Antibody Fv variants against an Immunity protein 35 domain-containing protein

The target is an Immunity protein 35 domain-containing protein from Flavobacteriales: MMITKEEAYHKIKSYLDKNINYSSIDSVDKIALTLKDEMAYPIAYGKYKGEKINYYAISYGEIWGMEERSMGILIHAKSGEILYIITPHGYLDIDEEE

The starting Fv, with heavy chain (HC) and light chain (LC) each numbered sequentially: VH: QVQLQESGAGLVKPSETLSLTCGVAGGSVEDYFHSWIRQPPGKGLEWIGEINTVIAPVYNPSLKSRVTISVDTSKSQFSLKLSSVTAADTAVYYCARLELLSETQAQIAYWGQGTLVTVSS VL: DIQMTQSPSILSASVGDRVTITCRASQSIGNKLAWYQQKPGKAPTLVIYDATNLLSGVPSRFSGTESGTEFTLTISSLQPDDFATYYCQQSGNTSLTFGQGTKLEIK

Structure prediction before any mutation:
């Protein structure tokens, strides 16, 4: 049983509010669900690297110098575990004590 | 192994839109970064932009007003549109895929063979 | 935007020479610098990532250094296969910016 978009949004926003100096976040209706059965290849980074999983993702903004960068954050659609952050050219880990 | 193949018209008239597609075989477009790079004949490399299915595309500031990069996960493809072209847009166009070679940073690791697009009346 | 200034534009050398190509970033990019080799009519290939890390399969005569905003690519004993054009590329901000290239020619 998957968590809802609203549950995923609240978990992500709670994490961002505590840990990230973000400048904007997309609305809950913009959160995207990816189904494992539709994935051509498995997750590329982090704990679930090499596995196909159902996950939600949402974009948020972060100011780097004079520009706002688009960032992505992923959450496991079943467990509600925040997976990792996607940056313009890579990935960031989630703090493990969270 | 991941393979990339550019396709599209090799000749485009001035003021029209350049349109290319990159087919991705042996890998997923969903969780990776893909890029377009161009090289005018006899000149250097110019990055056009980068896309991933999660975050907004990132474009070269000098081109961003004219460029759109999109992904079609159902076809394992991503594409480039460059509007209002001039002779200065004549170049070999490469599609590329970034791979995670360091712990947190992706680098351009796979390149297509390149396709020449000529802008001429 | 970050400018990458690569020097020299053209380098003439003989087989067996030690050669060094330099790239300077207009601002700090940390170690977010890659080097690419391109032969005529071919796509570029990655040689070095994160300023100093040699890609698996690239000969050990290639090496990279980083000092502040200055980066070098060194070939310790030039081989015939090494004559090509080399580009540095930064990824320290949202853009990817290439240097203008260094053509390494046989003397």
């Amino acid at each position: 049983m998957m968590i809802t978009k609203e549950e995923a949004y609240h978990k992500i926003k709670s994490y961002l509010d505590k840990n990230i100096n973000y400048s904007s976040i997309d609305s809950v209706d913009k959160i995207a669900l990816t189904l494992k059965d539709e994935m051509a290849y498995p997750i590329a980074y982090g704990k679930y690297k090499g596995e196909k999983i159902n996950y939600y993702a949402i974009s948020y903004g972060e100011i780097w110098g004079m520009e706002e960068r688009s960032m992505g954050i992923l959450i496991h659609a079943k467990s509600g575990e925040i997976l990792y952050i996607i940056t313009p050219h890579g990935y960031l880990d989630i703090d493990e004590e969270e | 192994q991941v393979q990339l193949q550019e396709s599209g018209a090799g000749l485009v008239k001035p003021s029209e839109t350049l349109s290319l597609t990159c087919g991705v075989a042996g890998g997923s477009v969903e969780d990776y970064f893909h890029s377009w790079i161009r090289q005018p004949p006899g000149k250097g490399l110019e990055w056009i932009g980068e896309i991933n299915t999660v975050i907004a595309p990132v474009y070269n500031p000098s081109l961003k007003s004219r460029v759109t990069i999109s992904v079609d996960t159902s076809k394992s493809q991503f594409s480039l549109k460059l509007s209002s072209v001039t002779a200065a847009d004549t170049a070999v166009y490469y599609c590329a895929r970034l791979e995670l070679l360091s712990e947190t940073q992706a680098q351009i690791a796979y390149w297509g063979q390149g396709t020449l697009v000529t802008v001429s009346s | 935007d970050i400018q990458m200034t690569q020097s020299p534009s053209i380098l003439s050398a003989s087989v067996g020479d030690r050669v060094t190509i330099t790239c300077r970033a207009s601002q700090s990019i940390g170690n977010k610098l890659a080097w690419y080799q391109q032969k005529p009519g071919k796509a570029p290939t990655l040689v070095i990532y994160d300023a100093t890390n040699l890609l698996s399969g690239v000969p050990s005569r290639f090496s990279g250094t980083e000092s502040g905003t200055e980066f070098t690519l060194t070939i310790s004993s030039l081989q015939p296969d090494d004559f090509a054009t080399y580009y540095c590329q930064q990824s320290g901000n949202t853009s990817l910016t290439f240097g203008q290239g260094t053509k390494l020619e046989i003397k």

Every structure and every effect on binding described here is predicted by computation, not measured.

1. What does HC T104M, in CDR-H3, do to the starting design? Result: It is predicted to weaken binding. HC T104 lies against target Y91, and their backbones share a hydrogen bond. The longer methionine may fit poorly there, but the variant cannot be placed reliably on the target, so its contacts are unknown. The starting sequence remains the working design.

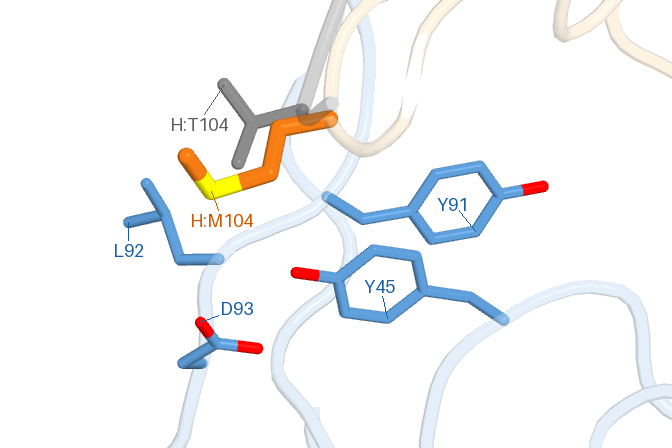
HC T104M near target Y45, Y91 and L92, with the old side chain gray, the new one orange and target residues blue. In every panel, a dashed line is a polar contact in that particular model; the text counts only contacts that most of the models share.

2. How do HC G27V in CDR-H1 and HC E50S in CDR-H2 fare together? Result: Computed binding goes down, and both are dropped. HC G27 only grazes target Y41, while HC E50 hydrogen-bonds to target H89. Serine may be too short to keep that bond, but the variant has no dependable structure and either edit could be responsible.

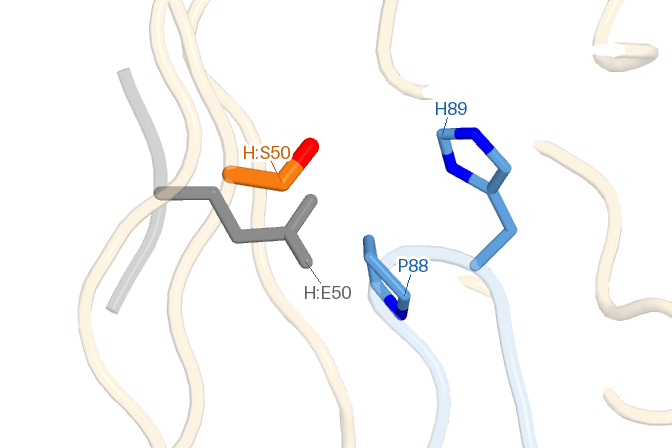
HC E50S beside target P88 and H89.

3. What follows from HC L100F, HC Q105D and LC S95G, all in the CDR3 loops? Result: The calculation disfavors the set, which is not kept. HC L100 rests on target Y45 and Y91, HC Q105 hydrogen-bonds to the backbone of target H89, and LC S95 brushes that histidine. The new complex is too uncertain to show which change matters.

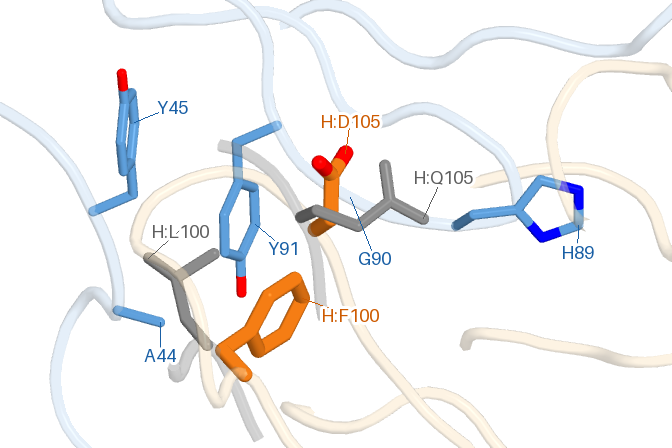
HC L100F and HC Q105D with target Y45, H89 and Y91.

4. Which way does HC E30I, in CDR-H1, move the prediction? Result: Computed binding goes up, and the edit enters the working design. The glutamate skims target T34, E38, M39 and A40, whereas isoleucine just reaches target Y55. Removing a negative charge near target E38 may help, though such faint contacts explain little. The gain comes despite the loss of a backbone hydrogen bond from LC G92 to target R69.

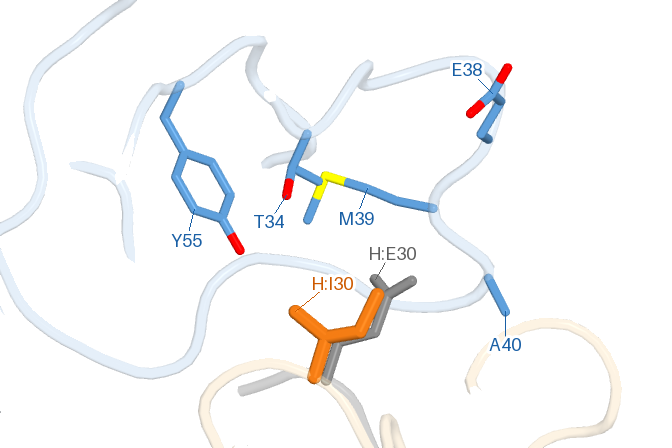
HC E30I among target T34, E38, M39, A40 and Y55.

5. What happens with HC I30V, HC Y32Q, HC A56K and LC L96I combined? Result: They are predicted to strengthen binding, and all are carried forward. In CDR-H2, HC K56 keeps the alanine's backbone hydrogen bond to target S70, leans on that serine and forms a salt bridge with target D26. HC V30 stays marginal, HC Q32 has less contact with target A44 than the tyrosine, and LC I96 still sits against target H89. HC E50 also gains a hydrogen bond to the backbone of target H89. The charge pair is a plausible source of the gain, but this step does not isolate it.

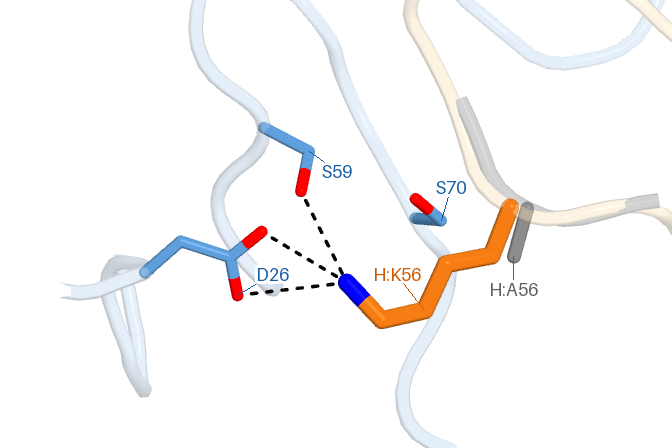
HC A56K with target D26, S59 and S70.

6. How does a variant with HC S28F and HC E103L compare? Result: It scores far below the working design and is set aside. In CDR-H1, phenylalanine keeps the serine's contact with target Y41 and adds target P42, while HC V29 also settles against that tyrosine. In CDR-H3, HC 103 hardly reaches target Y45 with either side chain. The contacts do not account for the drop.

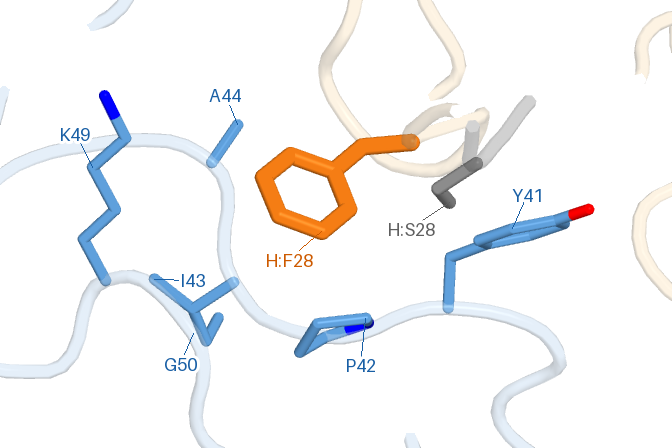
HC S28F near target Y41 and P42, with the old binder laid onto the new pose.

7. What is the effect of HC V54A and HC K56A in CDR-H2? Result: Computed binding falls sharply, so valine and lysine stay. HC V54 nestles among target A57, G72, L74 and I86. Alanine retains only I86 of these, though it adds a backbone hydrogen bond to target S59. HC A56 gives up the salt bridge to target D26. Lost nonpolar packing and lost charge pairing probably outweigh the hydrogen bonds gained, including those from HC D31 and HC Q105, but their shares cannot be separated.

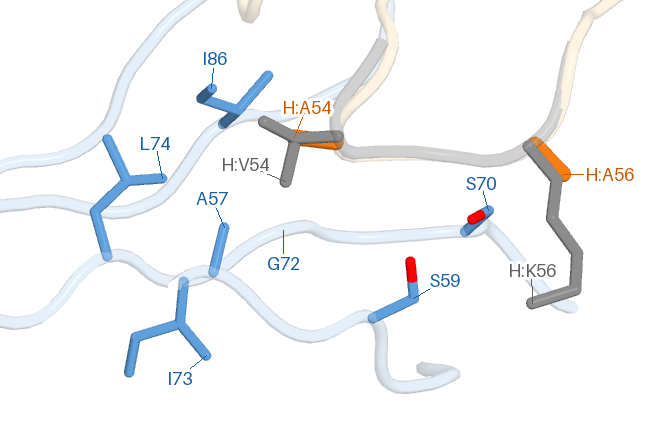
HC V54A and HC K56A facing target A57, S59, S70, G72 and I86.

8. Where do HC D31F, HC Q32F and LC N93D leave the design? Result: The calculation strongly disfavors them, and none is kept. In CDR-H1, HC D31 makes only glancing contacts, whereas HC F31 presses on target M39, I43, Y55 and L74 and forms a backbone hydrogen bond to target Y91. HC F32 closes on target A44, and LC 93 keeps its backbone hydrogen bond to target H89. The added rings may crowd the loop, but the contacts give no clear cause.

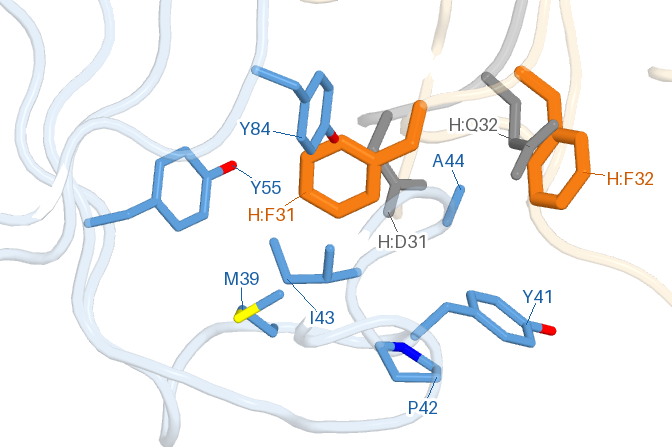
HC D31F and HC Q32F beside target M39, I43, A44 and Y55.

9. What comes of pairing HC D31N with HC V58T? Result: The pair scores above the working design and joins it. HC N31 hydrogen-bonds to target Y55, which the aspartate in the preceding working design does not. HC T58, in CDR-H2, comes just within reach of target P88, and HC T104 gains contact with target Y45. A neutral amide may suit the fairly nonpolar surroundings of HC 31 better than a charge, though neither edit is tested alone.

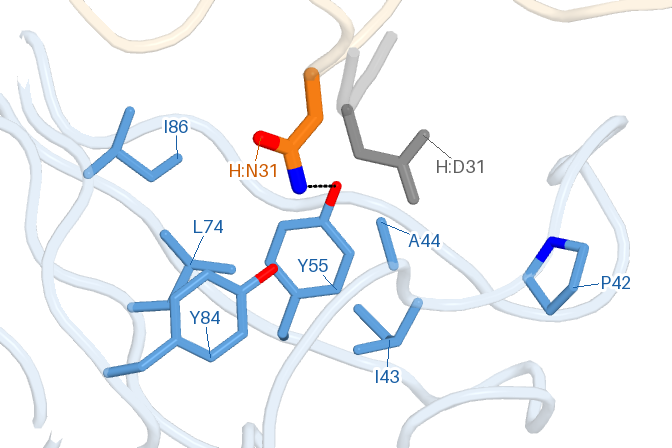
HC D31N with target I43, Y55 and L74.

10. What does HC L100F do by itself? Result: It is predicted to weaken binding greatly, and leucine is retained. HC L100 spans target Y45 and Y91, while phenylalanine lies on target G90 and Y91 and no longer packs against Y45. With only one edit, the loss belongs to this position. A branched aliphatic side chain seems to fit between the tyrosines better than a flat, rigid ring.

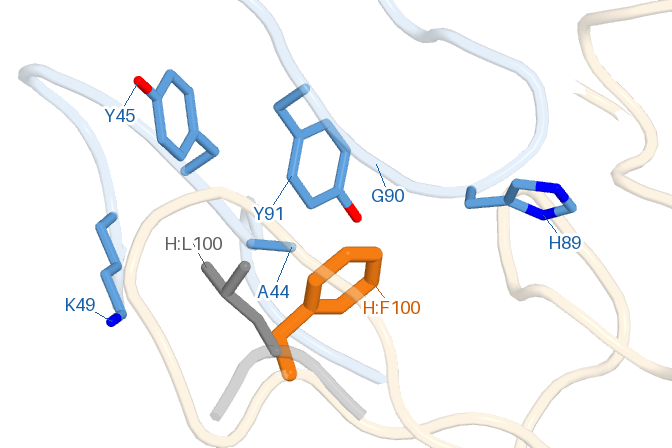
HC L100F near target Y45, G90 and Y91.

11. How does the calculation treat HC N31W with HC K56N? Result: Both are discarded, because computed binding goes far down. Tryptophan spreads over target M39, Y41, I43, A44, Y55 and L74 and hydrogen-bonds to the target backbone, but the hydrogen bond to Y55 is gone. HC N56 holds on to target S70 while losing the lysine's salt bridge to target D26 and hydrogen bond to target S59. The broader contact apparently cannot replace these polar links.

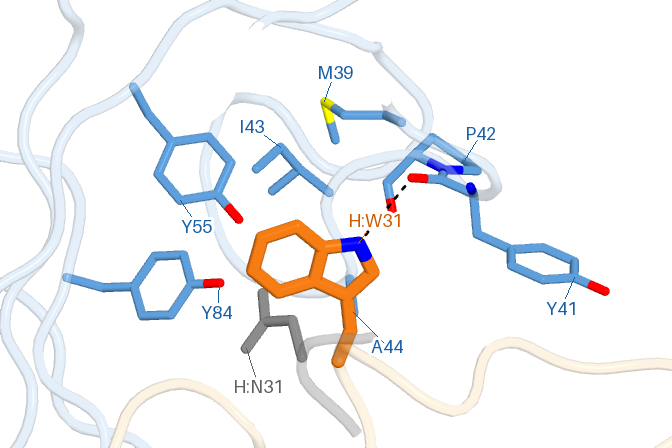
HC N31W among target M39, Y41, I43 and Y55, with the old binder laid onto the new pose.

12. What is predicted for HC V54H alone? Result: The variant scores far below the working design, which keeps valine. Histidine still meets target A57 and I86, and it both touches and hydrogen-bonds to target Y55, but it loses the valine's contact with target G72. This largely nonpolar patch on the target's strands probably suits a compact hydrophobic group better than a larger polar ring.

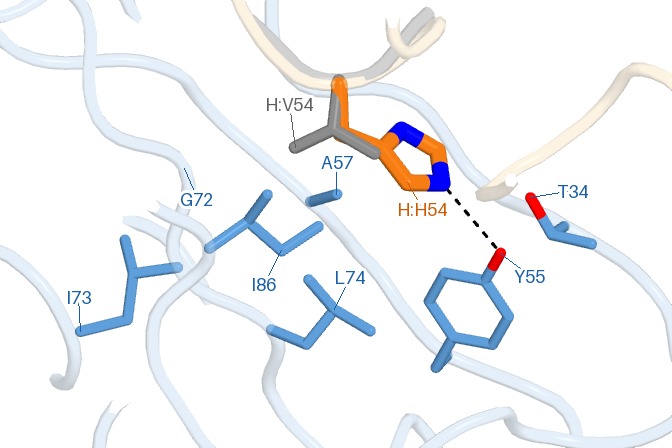
HC V54H with target Y55, A57, G72 and I86.

13. How do HC I55L, HC T104V and LC I96L play out? Result: Together they are strongly disfavored by the calculation and are not adopted. Leucine at HC 55 meets the same target S70, M71 and I86 as isoleucine, and LC 96 stays against target H89. HC V104 keeps the backbone pairing with target Y91 but loses target Y45, and HC E50 stops packing against target H89. Small shape changes may loosen the fit, although no single edit can be blamed.

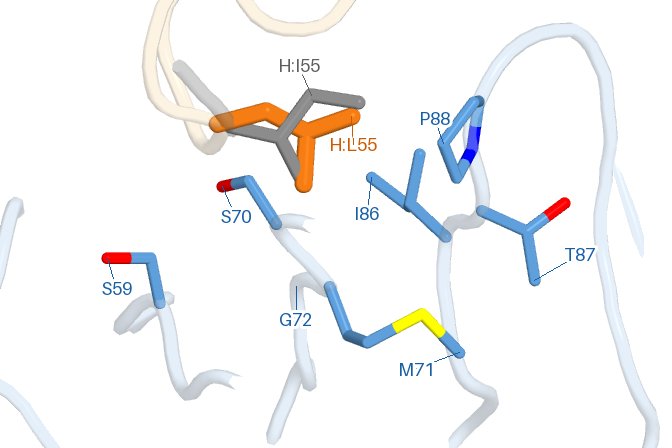
HC I55L beside target S70, M71 and I86.

14. What about HC E103M, in CDR-H3? Result: Computed binding is essentially unchanged, and the working design keeps glutamate. Both side chains make only slight contact with target Y45. Exchanging a charged group for a nonpolar one to so little effect suggests that this side chain contributes little to the interface.

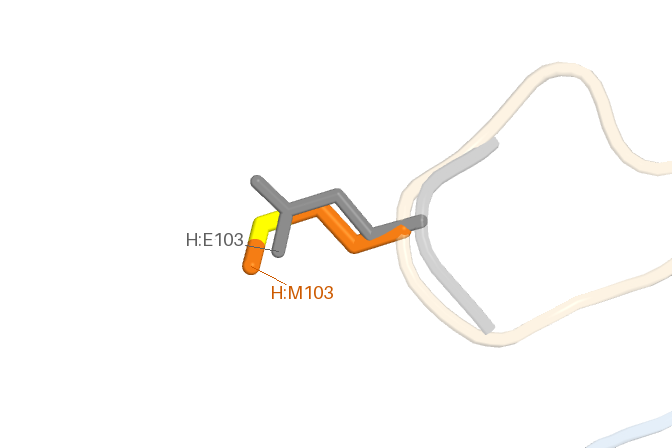
HC E103M, with no target residue close enough to be drawn.

15. What do HC N31D, HC K56M, HC T104S and HC Q105N do as a group? Result: They are predicted to weaken binding by a wide margin and are left behind. HC D31 still hydrogen-bonds to target Y55, and HC 105 remains at the fringe of target H89 and G90. Methionine at HC 56 has much of lysine's length but no charge, and the links to target D26 and S59 vanish. HC S104, lacking threonine's methyl group, loses target Y45. These losses are likely contributors, but the step isolates neither.

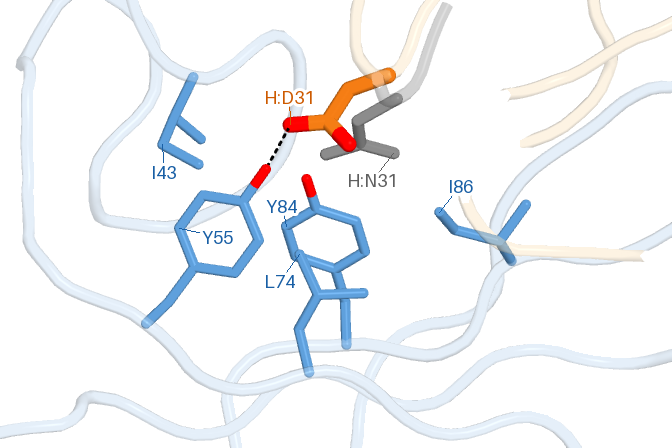
HC N31D near target I43, Y55 and L74.

16. Where does a variant with HC K56I, HC R97Q, LC N93Y and LC S95D land? Result: It scores far below the working design, which stays as it is. Isoleucine at HC 56 loses the lysine's bonds to target D26, S59 and S70. In CDR-L3, LC D95 brings a negative charge close to target E67, while LC Y93 adds contact with target W64. HC 97 has no lasting target contact either way. Lost attraction and new repulsion could both contribute, as could the packing lost elsewhere on target Y45 and R69.

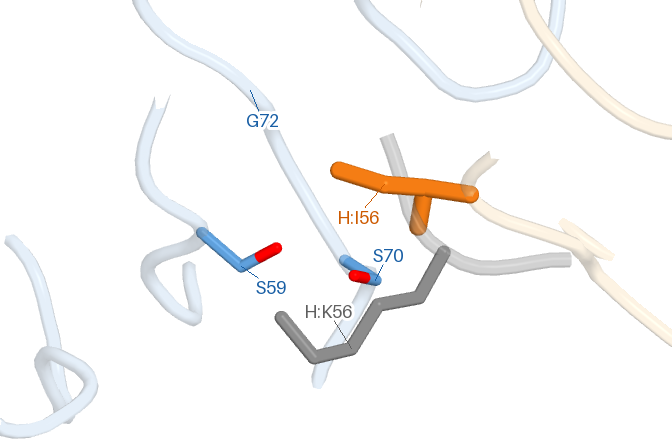
HC K56I by target S59, S70 and G72, with the old binder laid onto the new pose.

17. What is the outcome of HC V54T, HC R97G, HC T104N and LC I96L? Result: Computed binding goes down, and the edits are dropped. Threonine resembles valine in shape and keeps target G72 and I86, but it loses target A57 and brings a hydroxyl to a nonpolar patch. HC N104 preserves the contacts with target Y45 and Y91, and HC 97 still has no steady partner on the target. LC L96 remains on target H89, though LC S91 loses its packing there. Polarity at HC 54 is one possible cause among several.

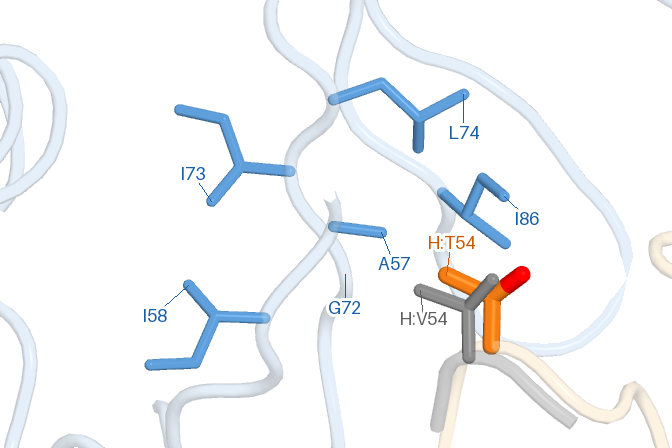
HC V54T with target A57, G72 and I86.

18. How does the design respond to HC E99L, HC E103G and LC T94N? Result: The calculation favors the set, and all are kept. HC 99 makes no stable target contact before or after, and HC 103 stays on the edge of target Y45. LC N94 retains target R69 but loses target P88 and the backbone hydrogen bond to target H89, while HC F33 loses target G90. These contacts do not explain the gain. A change in the charge or flexibility of CDR-H3 might, but that is conjecture.

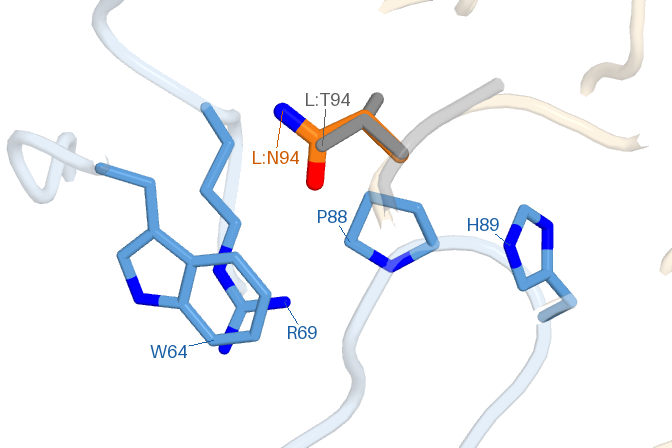
LC T94N among target W64, R69, P88 and H89.

The best design overall is the working design after step 18, and its predicted binding is far stronger than that of the start. It carries HC E30V, D31N, Y32Q, A56K, V58T, E99L and E103G, along with LC T94N and L96I.

Its sequence is: VH: QVQLQESGAGLVKPSETLSLTCGVAGGSVVNQFHSWIRQPPGKGLEWIGEINTVIKPTYNPSLKSRVTISVDTSKSQFSLKLSSVTAADTAVYYCARLLLLSGTQAQIAYWGQGTLVTVSS VL: DIQMTQSPSILSASVGDRVTITCRASQSIGNKLAWYQQKPGKAPTLVIYDATNLLSGVPSRFSGTESGTEFTLTISSLQPDDFATYYCQQSGNNSITFGQGTKLEIK

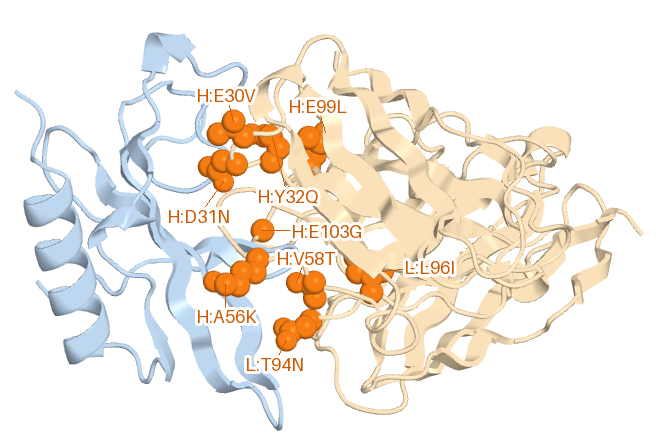
The whole final complex, with the target pale blue, the binder pale orange and the side chains that differ from the start as orange spheres.

The predictions favor a binder that encloses target H89 and pairs with the backbone around it. HC E50 hydrogen-bonds to that histidine, and HC F33, HC L98, LC S91 and LC I96 surround it. HC A106 and HC T104 bond backbone to backbone with target H89 and Y91, respectively. On the target's strands, the preferred side chains are compact and nonpolar: valine at HC 54 against target A57, G72 and I86, with isoleucine at HC 55 beside it. Leucine at HC 100 and threonine at HC 104 suit target Y45 and Y91. The favored designs also have lysine at HC 56 reaching target D26 and S59, and asparagine at HC 31 bonding to target Y55, although the evidence for both comes from combined edits.

The clearest things to avoid, each disfavored on its own, are histidine at HC 54, phenylalanine at HC 100 and methionine at HC 104. Every combination that removes HC K56 or puts an aromatic ring at HC 28 or HC 31 scores far lower, and an acidic residue near target E67 is suspect. Against this target, the calculation tends to favor close fit and well-placed polar partners over larger side chains that simply touch more surface.